Researcher: The target is purine catabolism protein PucB from Cognatishimia: MKTIGILLAAGKSQRFGPEDKLLSTYQGQPLCRYAAEAMRASDADGLVVCISNPSLEPEFDGFQVTRCGGLQSDSLKAGIKAAIALNADRILVALADMPHITTGTLNTLLETKASLAACTKNGNRPTVPALFDHTYFDALLKLEGDQGARMLLQQVAAENMVQISPVEAFDVDTQADLSGPQA

The starting binder is: MSEEEKEIIRRILLRMISILRDMLRRLRDERHESGDSERRARIAAMMAMIRFMIRMLYKMIKELRQQ

Modelled complex:
Amino acid sequence: MKTIGILLAAGKSQRFGPEDKLLSTYQGQPLCRYAAEAMRASDADGLVVCISNPSLEPEFDGFQVTRCGGLQSDSLKAGIKAAIALNADRILVALADMPHITTGTLNTLLETKASLAACTKNGNRPTVPALFDHTYFDALLKLEGDQGARMLLQQVAAENMVQISPVEAFDVDTQADLSGPQA
Amino acid sequence: MSEEEKEIIRRILLRMISILRDMLRRLRDERHESGDSERRARIAAMMAMIRFMIRMLYKMIKELRQQ
């Protein structure tokens, strides 16, 4: 069974401003490097990254780079198409703006026998990183806008949720977030 | 070392990582199928060694980029 990790790195944040937040320094190195390193160290069978900014490419050694138009639904679709071309049976989807996601959490998701698994911060609401088997690929490819994958995640059974801390769930959306999660 | 030589070495190291990931996948599948706790522990130890080898290969790629 082959699982391809898909790192989404094409999203834009109007709340951050015109700069690419993924190249901004977070705790001494570019923000995107943390999630990339966690994915490289994981048990994923192959890695795809979806970018819109070509300046990000040097950060993703070991990833097959897919270029896309910047909408999150477009980047996920491009990642899924690349994963299918790599003969994926499953995909593990993660975001490049979540710098504290651990390799251990990714590997826990990779160990699932379910068709759908996800993280959760509070035990009730699923979030990324998440794992989808091939039975979800057609639905994911038909998504419109940035809310569609979140709706599919609602189908995850409670026993297939992986608890993560607020620190692990932290994502950078504003310039202020570059100072880290609140103390 | 020339940029061309660096790229050749980088591609070799990435191919080695790909082979190791295939080995890791097969071990993971075998561990899922095993009911024997001693067998699962031996597989987990082999997986840890392969993860270490993959981490070292990525470190070599990073160091190559910095030259």

Modeller: All structures and binding changes here are computed predictions, not measurements.

Researcher: The first variant changes binder serine 34 to threonine and arginine 65 to lysine. Ser34, in a loop, has no stable contact, while Arg65, on helix 2, lies against target Pro58, hydrogen-bonds to its backbone and pairs with Asp61. Is it predicted to outperform the start?

Modeller: It is, and it becomes the reference with both mutations. Lys65 keeps the hydrogen bond and salt bridge but not the packing, and Thr34 makes no lasting contact. Binder Arg25 loses its salt bridge to target Asp45, and binder His32 leaves Lys113. These contacts don't explain the gain.

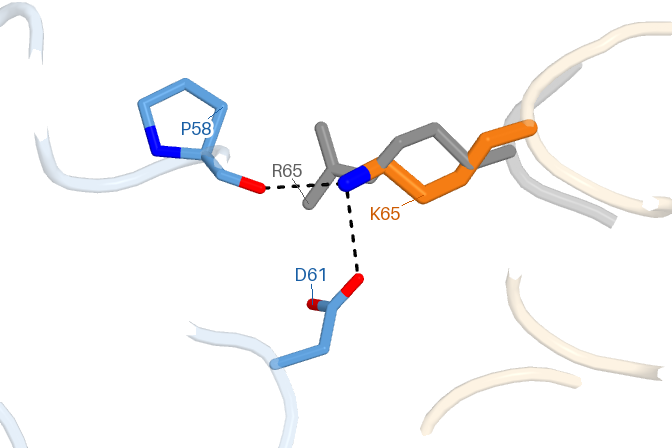
Arginine 65 to lysine near target Pro58 and Asp61, with the old side chain gray, the new one orange and target residues blue. Throughout, dashed lines are the polar contacts of just the one model drawn; some don't hold up in repeat predictions, and the text doesn't count them.

Researcher: On binder helix 2, Arg51 forms a salt bridge with target Asp43, and Lys62 grazes Glu37. Is binding impaired by arginine 51 to asparagine with lysine 62 to tyrosine?

Modeller: Yes, severely in the prediction, and no reliable pose emerges. Removing positive charges from beside acidic residues may be the cause.

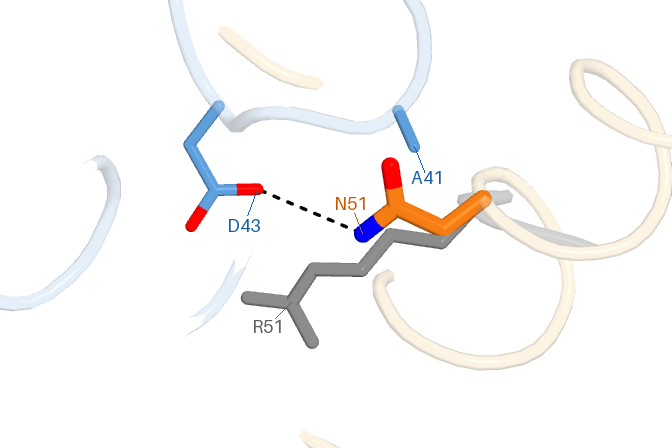
Arginine 51 to asparagine, with target Ala41 and Asp43.

Researcher: Binder Arg21, on helix 1, hydrogen-bonds to the backbone of target Arg40, Ser42 and Ala44. Arginine 21 to methionine: good idea or bad?

Modeller: Bad idea; predicted binding drops sharply, and the binder's placement becomes uncertain. Methionine's side chain cannot donate hydrogen bonds, which probably leaves the carbonyls at this helix end and loop without a partner.

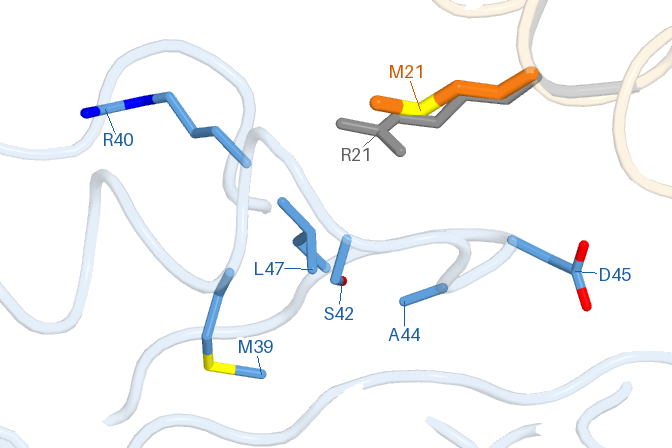
Arginine 21 to methionine, overlaid on the reference pose, with target Arg40, Ser42 and Ala44.

Researcher: Binder Arg28, also on helix 1, bonds to the backbone of target Asp43 and pairs with Asp45. Does arginine 28 to tyrosine leave binding intact?

Modeller: No, modelled binding is far weaker, with no dependable pose. A neutral ring is probably a poor replacement for a flexible cation beside this acidic loop.

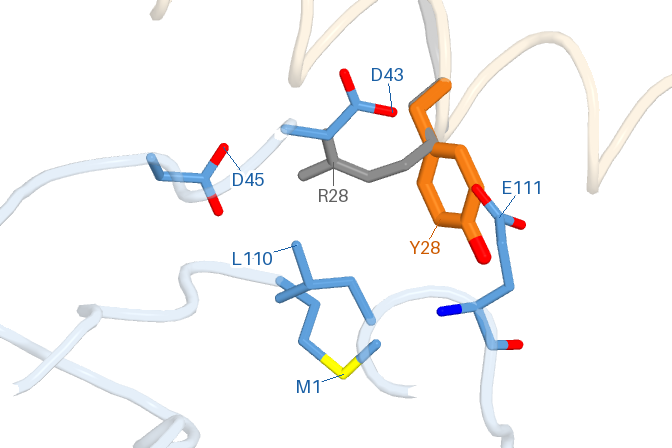
Arginine 28 to tyrosine, overlaid on the reference pose, with target Asp43 and Asp45.

Researcher: Next come binder arginine 51 to glutamate and isoleucine 61 to leucine, replacing the partner of target Asp43 and a helix 2 residue resting on target Asp61. Does this variant beat the reference?

Modeller: No, it is predicted to fall far short, and its pose is unresolved. Glu51 would likely repel Asp43, though the effect of Leu61 can't be separated out.

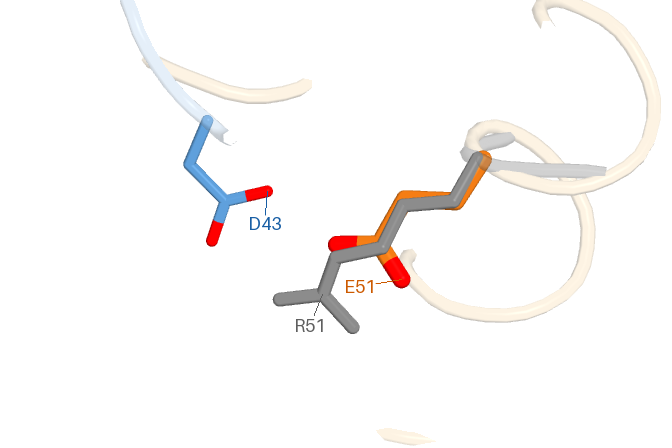
Arginine 51 to glutamate, overlaid on the reference pose, with target Asp43.

Researcher: Is binding impaired by binder arginine 28 to asparagine with histidine 32 to lysine? Arg28 holds target Asp43 and Asp45, and His32, at the end of helix 1, hydrogen-bonds to Glu111.

Modeller: Yes, heavily in the model, which finds no convincing placement. Short, neutral asparagine cannot form the Asp45 salt bridge, a plausible cause, although Lys32 may contribute.

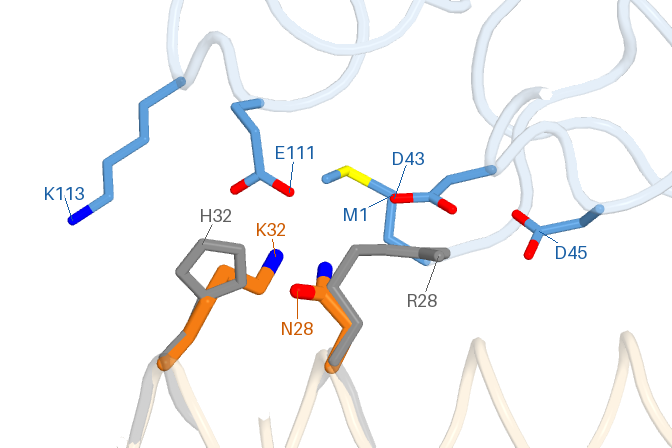
Arginine 28 to asparagine and histidine 32 to lysine, overlaid on the reference pose, with target Asp43, Asp45 and Glu111.

Researcher: What about binder arginine 51 to glutamine alone, at the salt bridge with target Asp43: good idea or bad?

Modeller: Bad idea; predicted affinity falls a long way. Gln51 still hydrogen-bonds to Asp43, while binder Leu24 loses its packing there and binder Leu14 settles against target Asp61. A neutral hydrogen bond apparently cannot replace the charge pair.

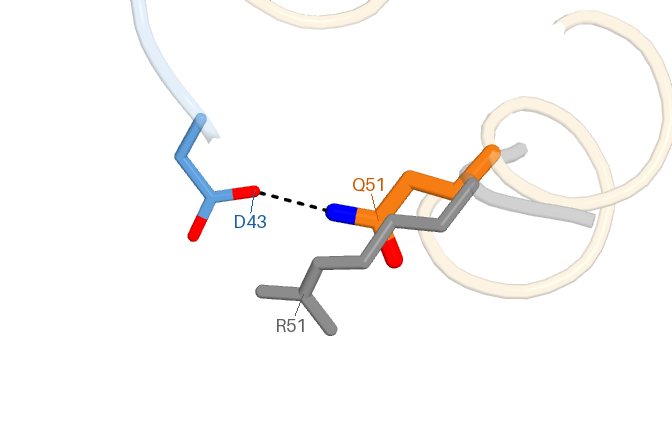
Arginine 51 to glutamine, with target Asp43.

Researcher: Does binder arginine 51 to glutamate, on its own at that same Asp43 contact, leave binding intact?

Modeller: No, computed binding collapses, leaving no trustworthy pose. Reversing this charge is damaging even without Leu61, and every replacement so far suggests that Asp43 needs a positive partner here.

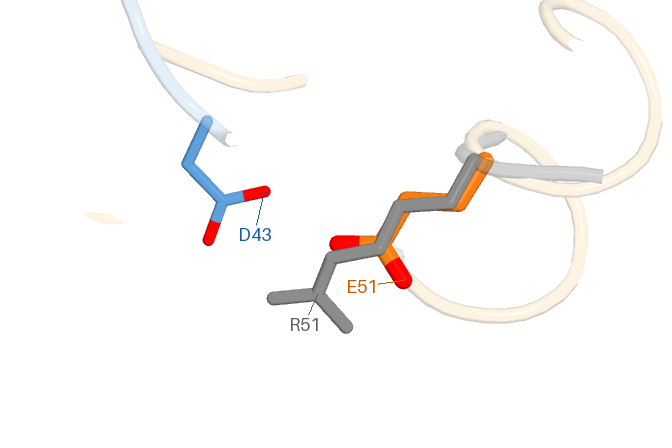
Arginine 51 to glutamate alone, overlaid on the reference pose, with target Asp43.

Researcher: Binder Leu24, on helix 1, sits against target Asp43, and Lys62 brushes Glu37. Does leucine 24 to valine with lysine 62 to leucine outperform the reference?

Modeller: No, it underperforms badly in the prediction. Val24 hardly reaches Asp43, and Leu62 has no persistent contact. Shorter reach at 24, lost charge at 62, or both could be responsible.

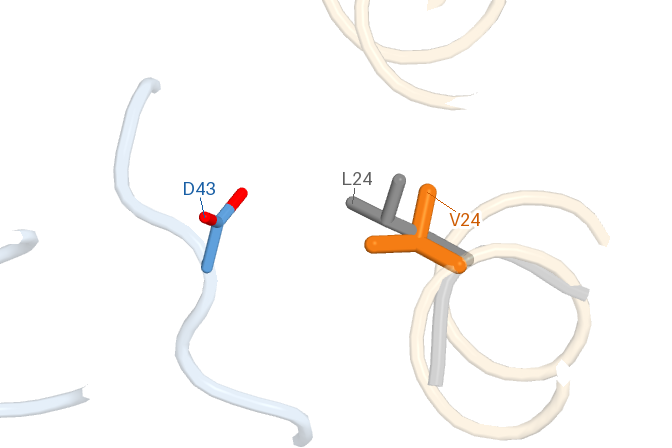
Leucine 24 to valine, with target Asp43.

Researcher: Binder Arg31, late in helix 1, pairs with target Glu111. Is binding impaired by arginine 31 to lysine?

Modeller: No, predicted binding is preserved, though the reference stays as it is. Lys31 makes no stable contact, so this salt bridge seems dispensable.

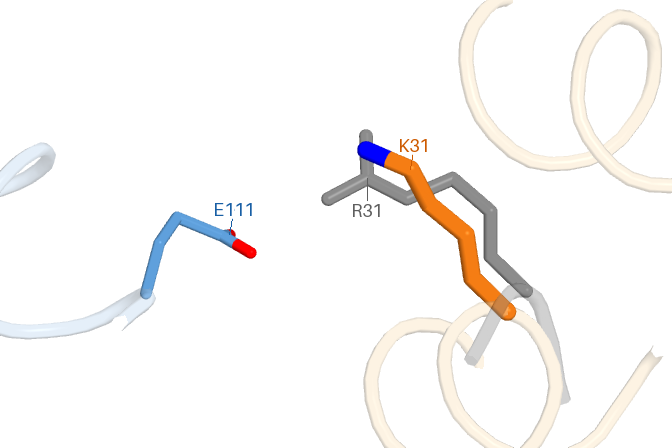
Arginine 31 to lysine, with target Glu111.

Researcher: On binder helix 1, Leu14 skims target Asp61 and Gly62, and Arg21 bonds to the backbone of Arg40, Ser42 and Ala44. Leucine 14 to isoleucine with arginine 21 to lysine: good idea or bad?

Modeller: Bad idea; modelled binding drops. Ile14 packs against Asp61, and Lys21 keeps Ser42 and Ala44 but misses Arg40. Arginine's broader guanidinium group may span these carbonyls better, though neither mutation is isolated.

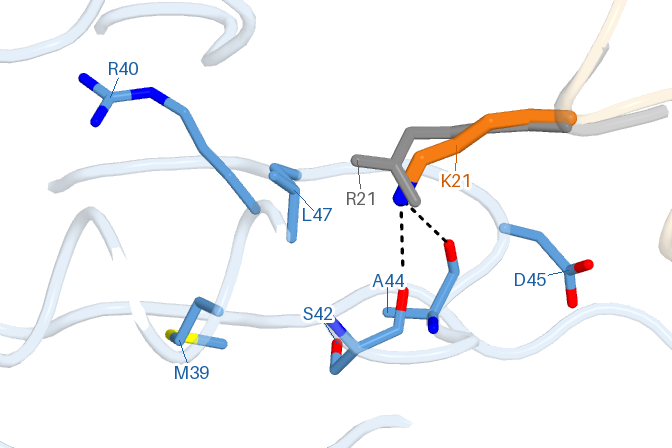
Arginine 21 to lysine, with target Arg40, Ser42 and Ala44.

Researcher: Binder Arg25, on helix 1, lies across target Lys2 and Asp45. Does arginine 25 to glycine leave binding intact?

Modeller: Yes, predicted binding is essentially untouched, and the reference stands. Gly25 only grazes Asp45, so arginine's packing probably adds little.

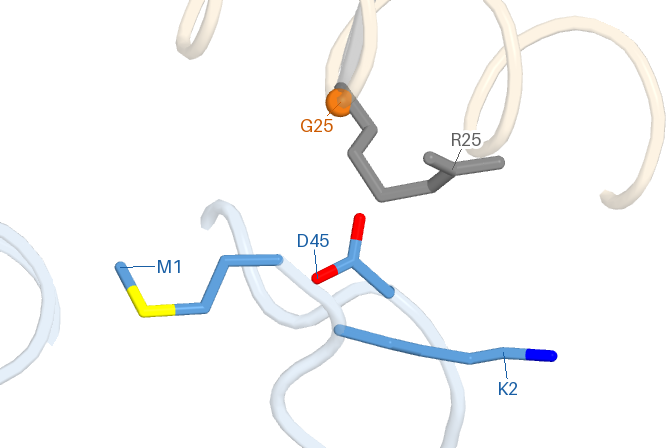
Arginine 25 to glycine, with target Lys2 and Asp45.

Researcher: Now take binder arginine 25 to glutamine with arginine 31 to tryptophan, at the contacts with target Lys2, Asp45 and Glu111. Does that outperform the reference?

Modeller: No, it is predicted to do far worse, with no settled pose. Each arginine is replaceable alone, so the trouble may be tryptophan's bulk, glutamine itself, or losing both charges together.

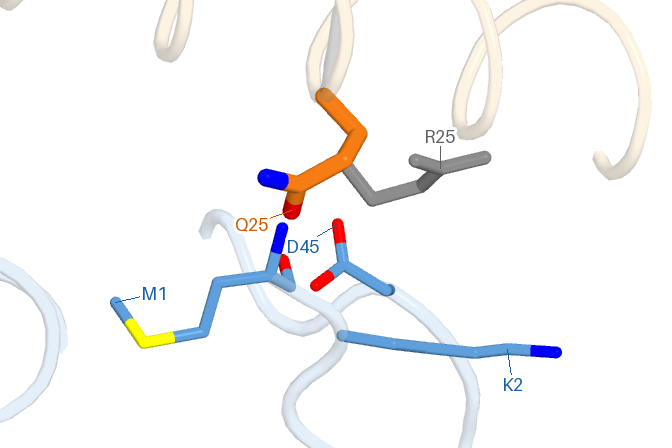
Arginine 25 to glutamine, overlaid on the reference pose, with target Lys2 and Asp45.

Researcher: Is binding impaired by binder arginine 28 to lysine with lysine 62 to histidine? The old residues grip target Asp43 and Asp45 and lightly touch Glu37, respectively.

Modeller: Yes, the model has it impaired. Lys28 only brushes Asp43 and Glu111, and His62 finds no steady partner. Charge alone seems insufficient at 28, where arginine's reach may matter, but His62 could share the blame.

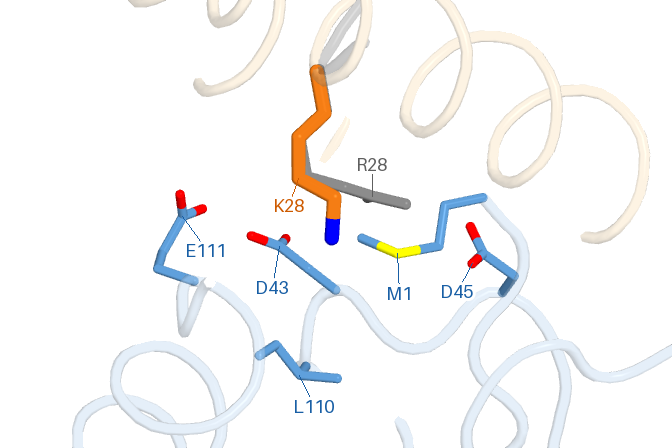
Arginine 28 to lysine, with target Asp43, Asp45 and Glu111.

Researcher: Binder Tyr58, on helix 2, rests on target Arg40 and Gly62, while Arg21 bonds to the backbone from Arg40 to Ala44. Arginine 21 to methionine with tyrosine 58 to phenylalanine: good idea or bad?

Modeller: Bad idea; expected binding plunges and the pose is unclear. Met21 does this alone, so we learn little about tyrosine's hydroxyl.

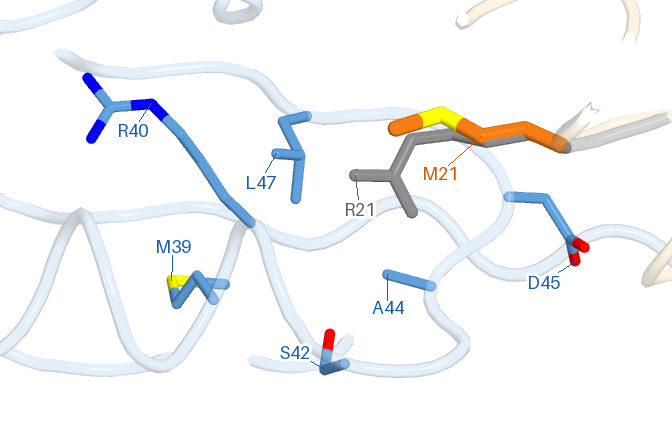
Arginine 21 to methionine in the paired variant, overlaid on the reference pose, with target Arg40, Ser42 and Ala44.

Researcher: Binder Asp29, on helix 1, hydrogen-bonds to the backbone of target Met1, and Leu64, on helix 2, has no regular contact. Does aspartate 29 to glutamate with leucine 64 to valine leave binding intact?

Modeller: Yes, predicted binding holds steady, so neither is carried forward. Glu29 keeps the bond, suggesting either acid can serve, and Val64 stays out of contact. Binder Arg25 slips off target Lys2 at no apparent cost.

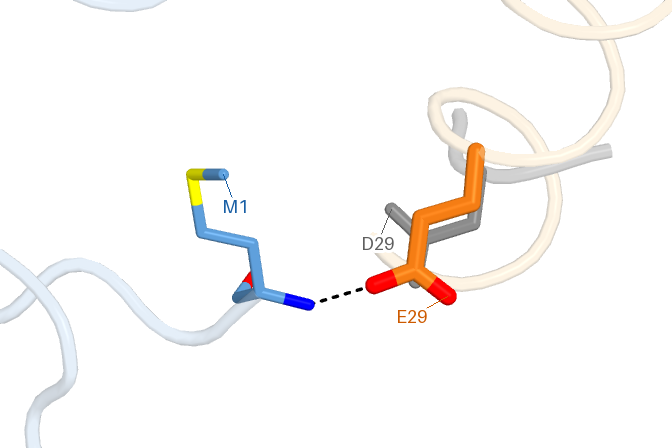
Aspartate 29 to glutamate, with target Met1.

Researcher: Binder Arg25 lies on target Lys2 and Asp45, and Ile54, on helix 2, just reaches Arg40. Does arginine 25 to phenylalanine with isoleucine 54 to valine outperform the reference?

Modeller: No, it underperforms in the prediction. Phe25 covers Met1, Lys2 and Asp45, Val54 loses contact, and binder Leu14 meets target Asp61. Meanwhile binder Leu24, Asp29 and His32 lose their contacts with Asp43, Met1 and Glu111. The ring may displace its neighbours, although Val54 could also matter.

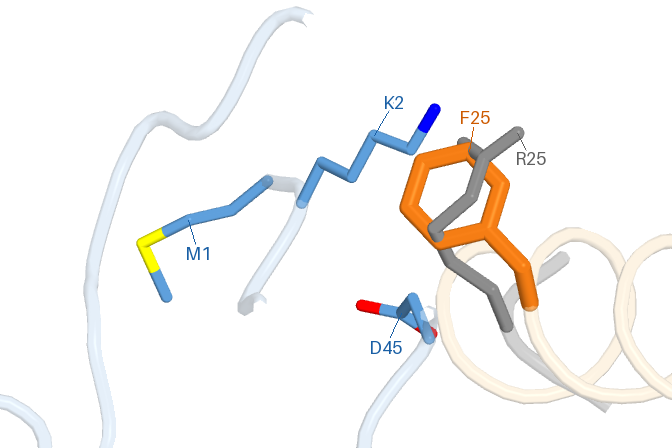
Arginine 25 to phenylalanine, with target Met1, Lys2 and Asp45.

Researcher: Binder Leu24 rests against target Asp43. Is binding impaired by leucine 24 to lysine?

Modeller: Not at all; predicted binding is enhanced, and this becomes the reference. Lys24 forms a salt bridge with Asp43, which probably suits a carboxylate better than leucine's hydrocarbon does. Binder Arg28 trades its backbone bond from Asp43 to Met1, while binder Arg21 and His32 lose their bonds to Ser42 and Glu111.

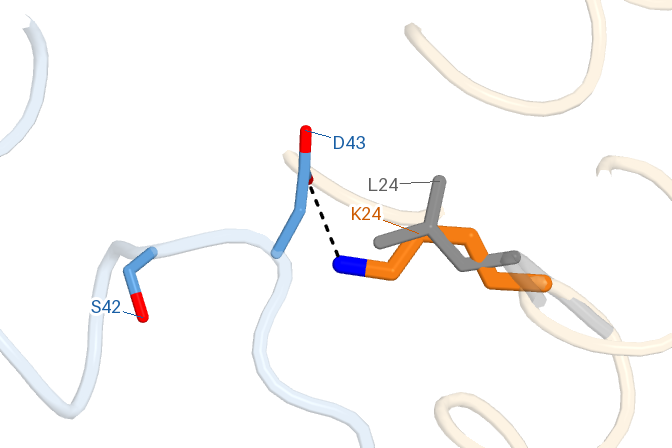
Leucine 24 to lysine, with target Ser42 and Asp43.

Researcher: Which design is best overall?

Modeller: That last variant, carrying Lys24, Thr34 and Lys65. It has a confidently modelled interface and is predicted to bind far better than the start. Its sequence is: MSEEEKEIIRRILLRMISILRDMKRRLRDERHETGDSERRARIAAMMAMIRFMIRMLYKMIKELKQQ

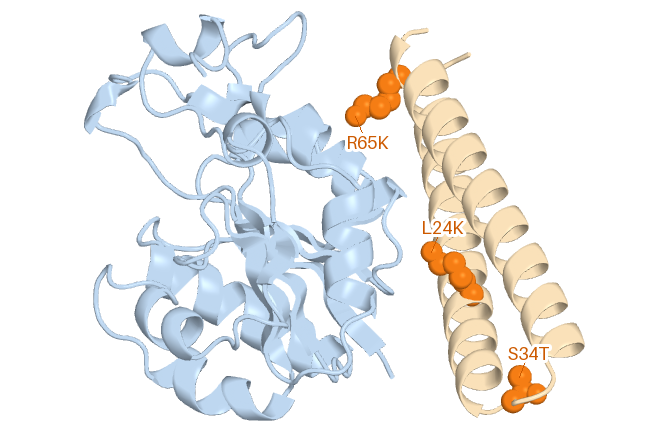
The final complex, with the target pale blue, the binder pale orange and side chains that differ from the start as orange spheres.

Researcher: So what does this target want from a binder?

Modeller: The predictions favor long, positive side chains around its acidic loop: binder Arg51 and Lys24 at target Asp43, and binder Arg28 at Asp45. They also favor binder Arg21, which bonds to the Arg40 backbone and lies against Leu47. Binder Arg10 and Lys65 pair with target Asp61, while binder Tyr58 and Ile61 supply packing nearby, though none of these is tested alone. Binder position 25 tolerates glycine, 29 either acid, and 31 lysine. The predictions argue against neutral residues at 21, 28 and 51 and an acid at 51, and, less firmly, against lysine at 21 or 28, valine at 24 and bulky rings at 25 or 31.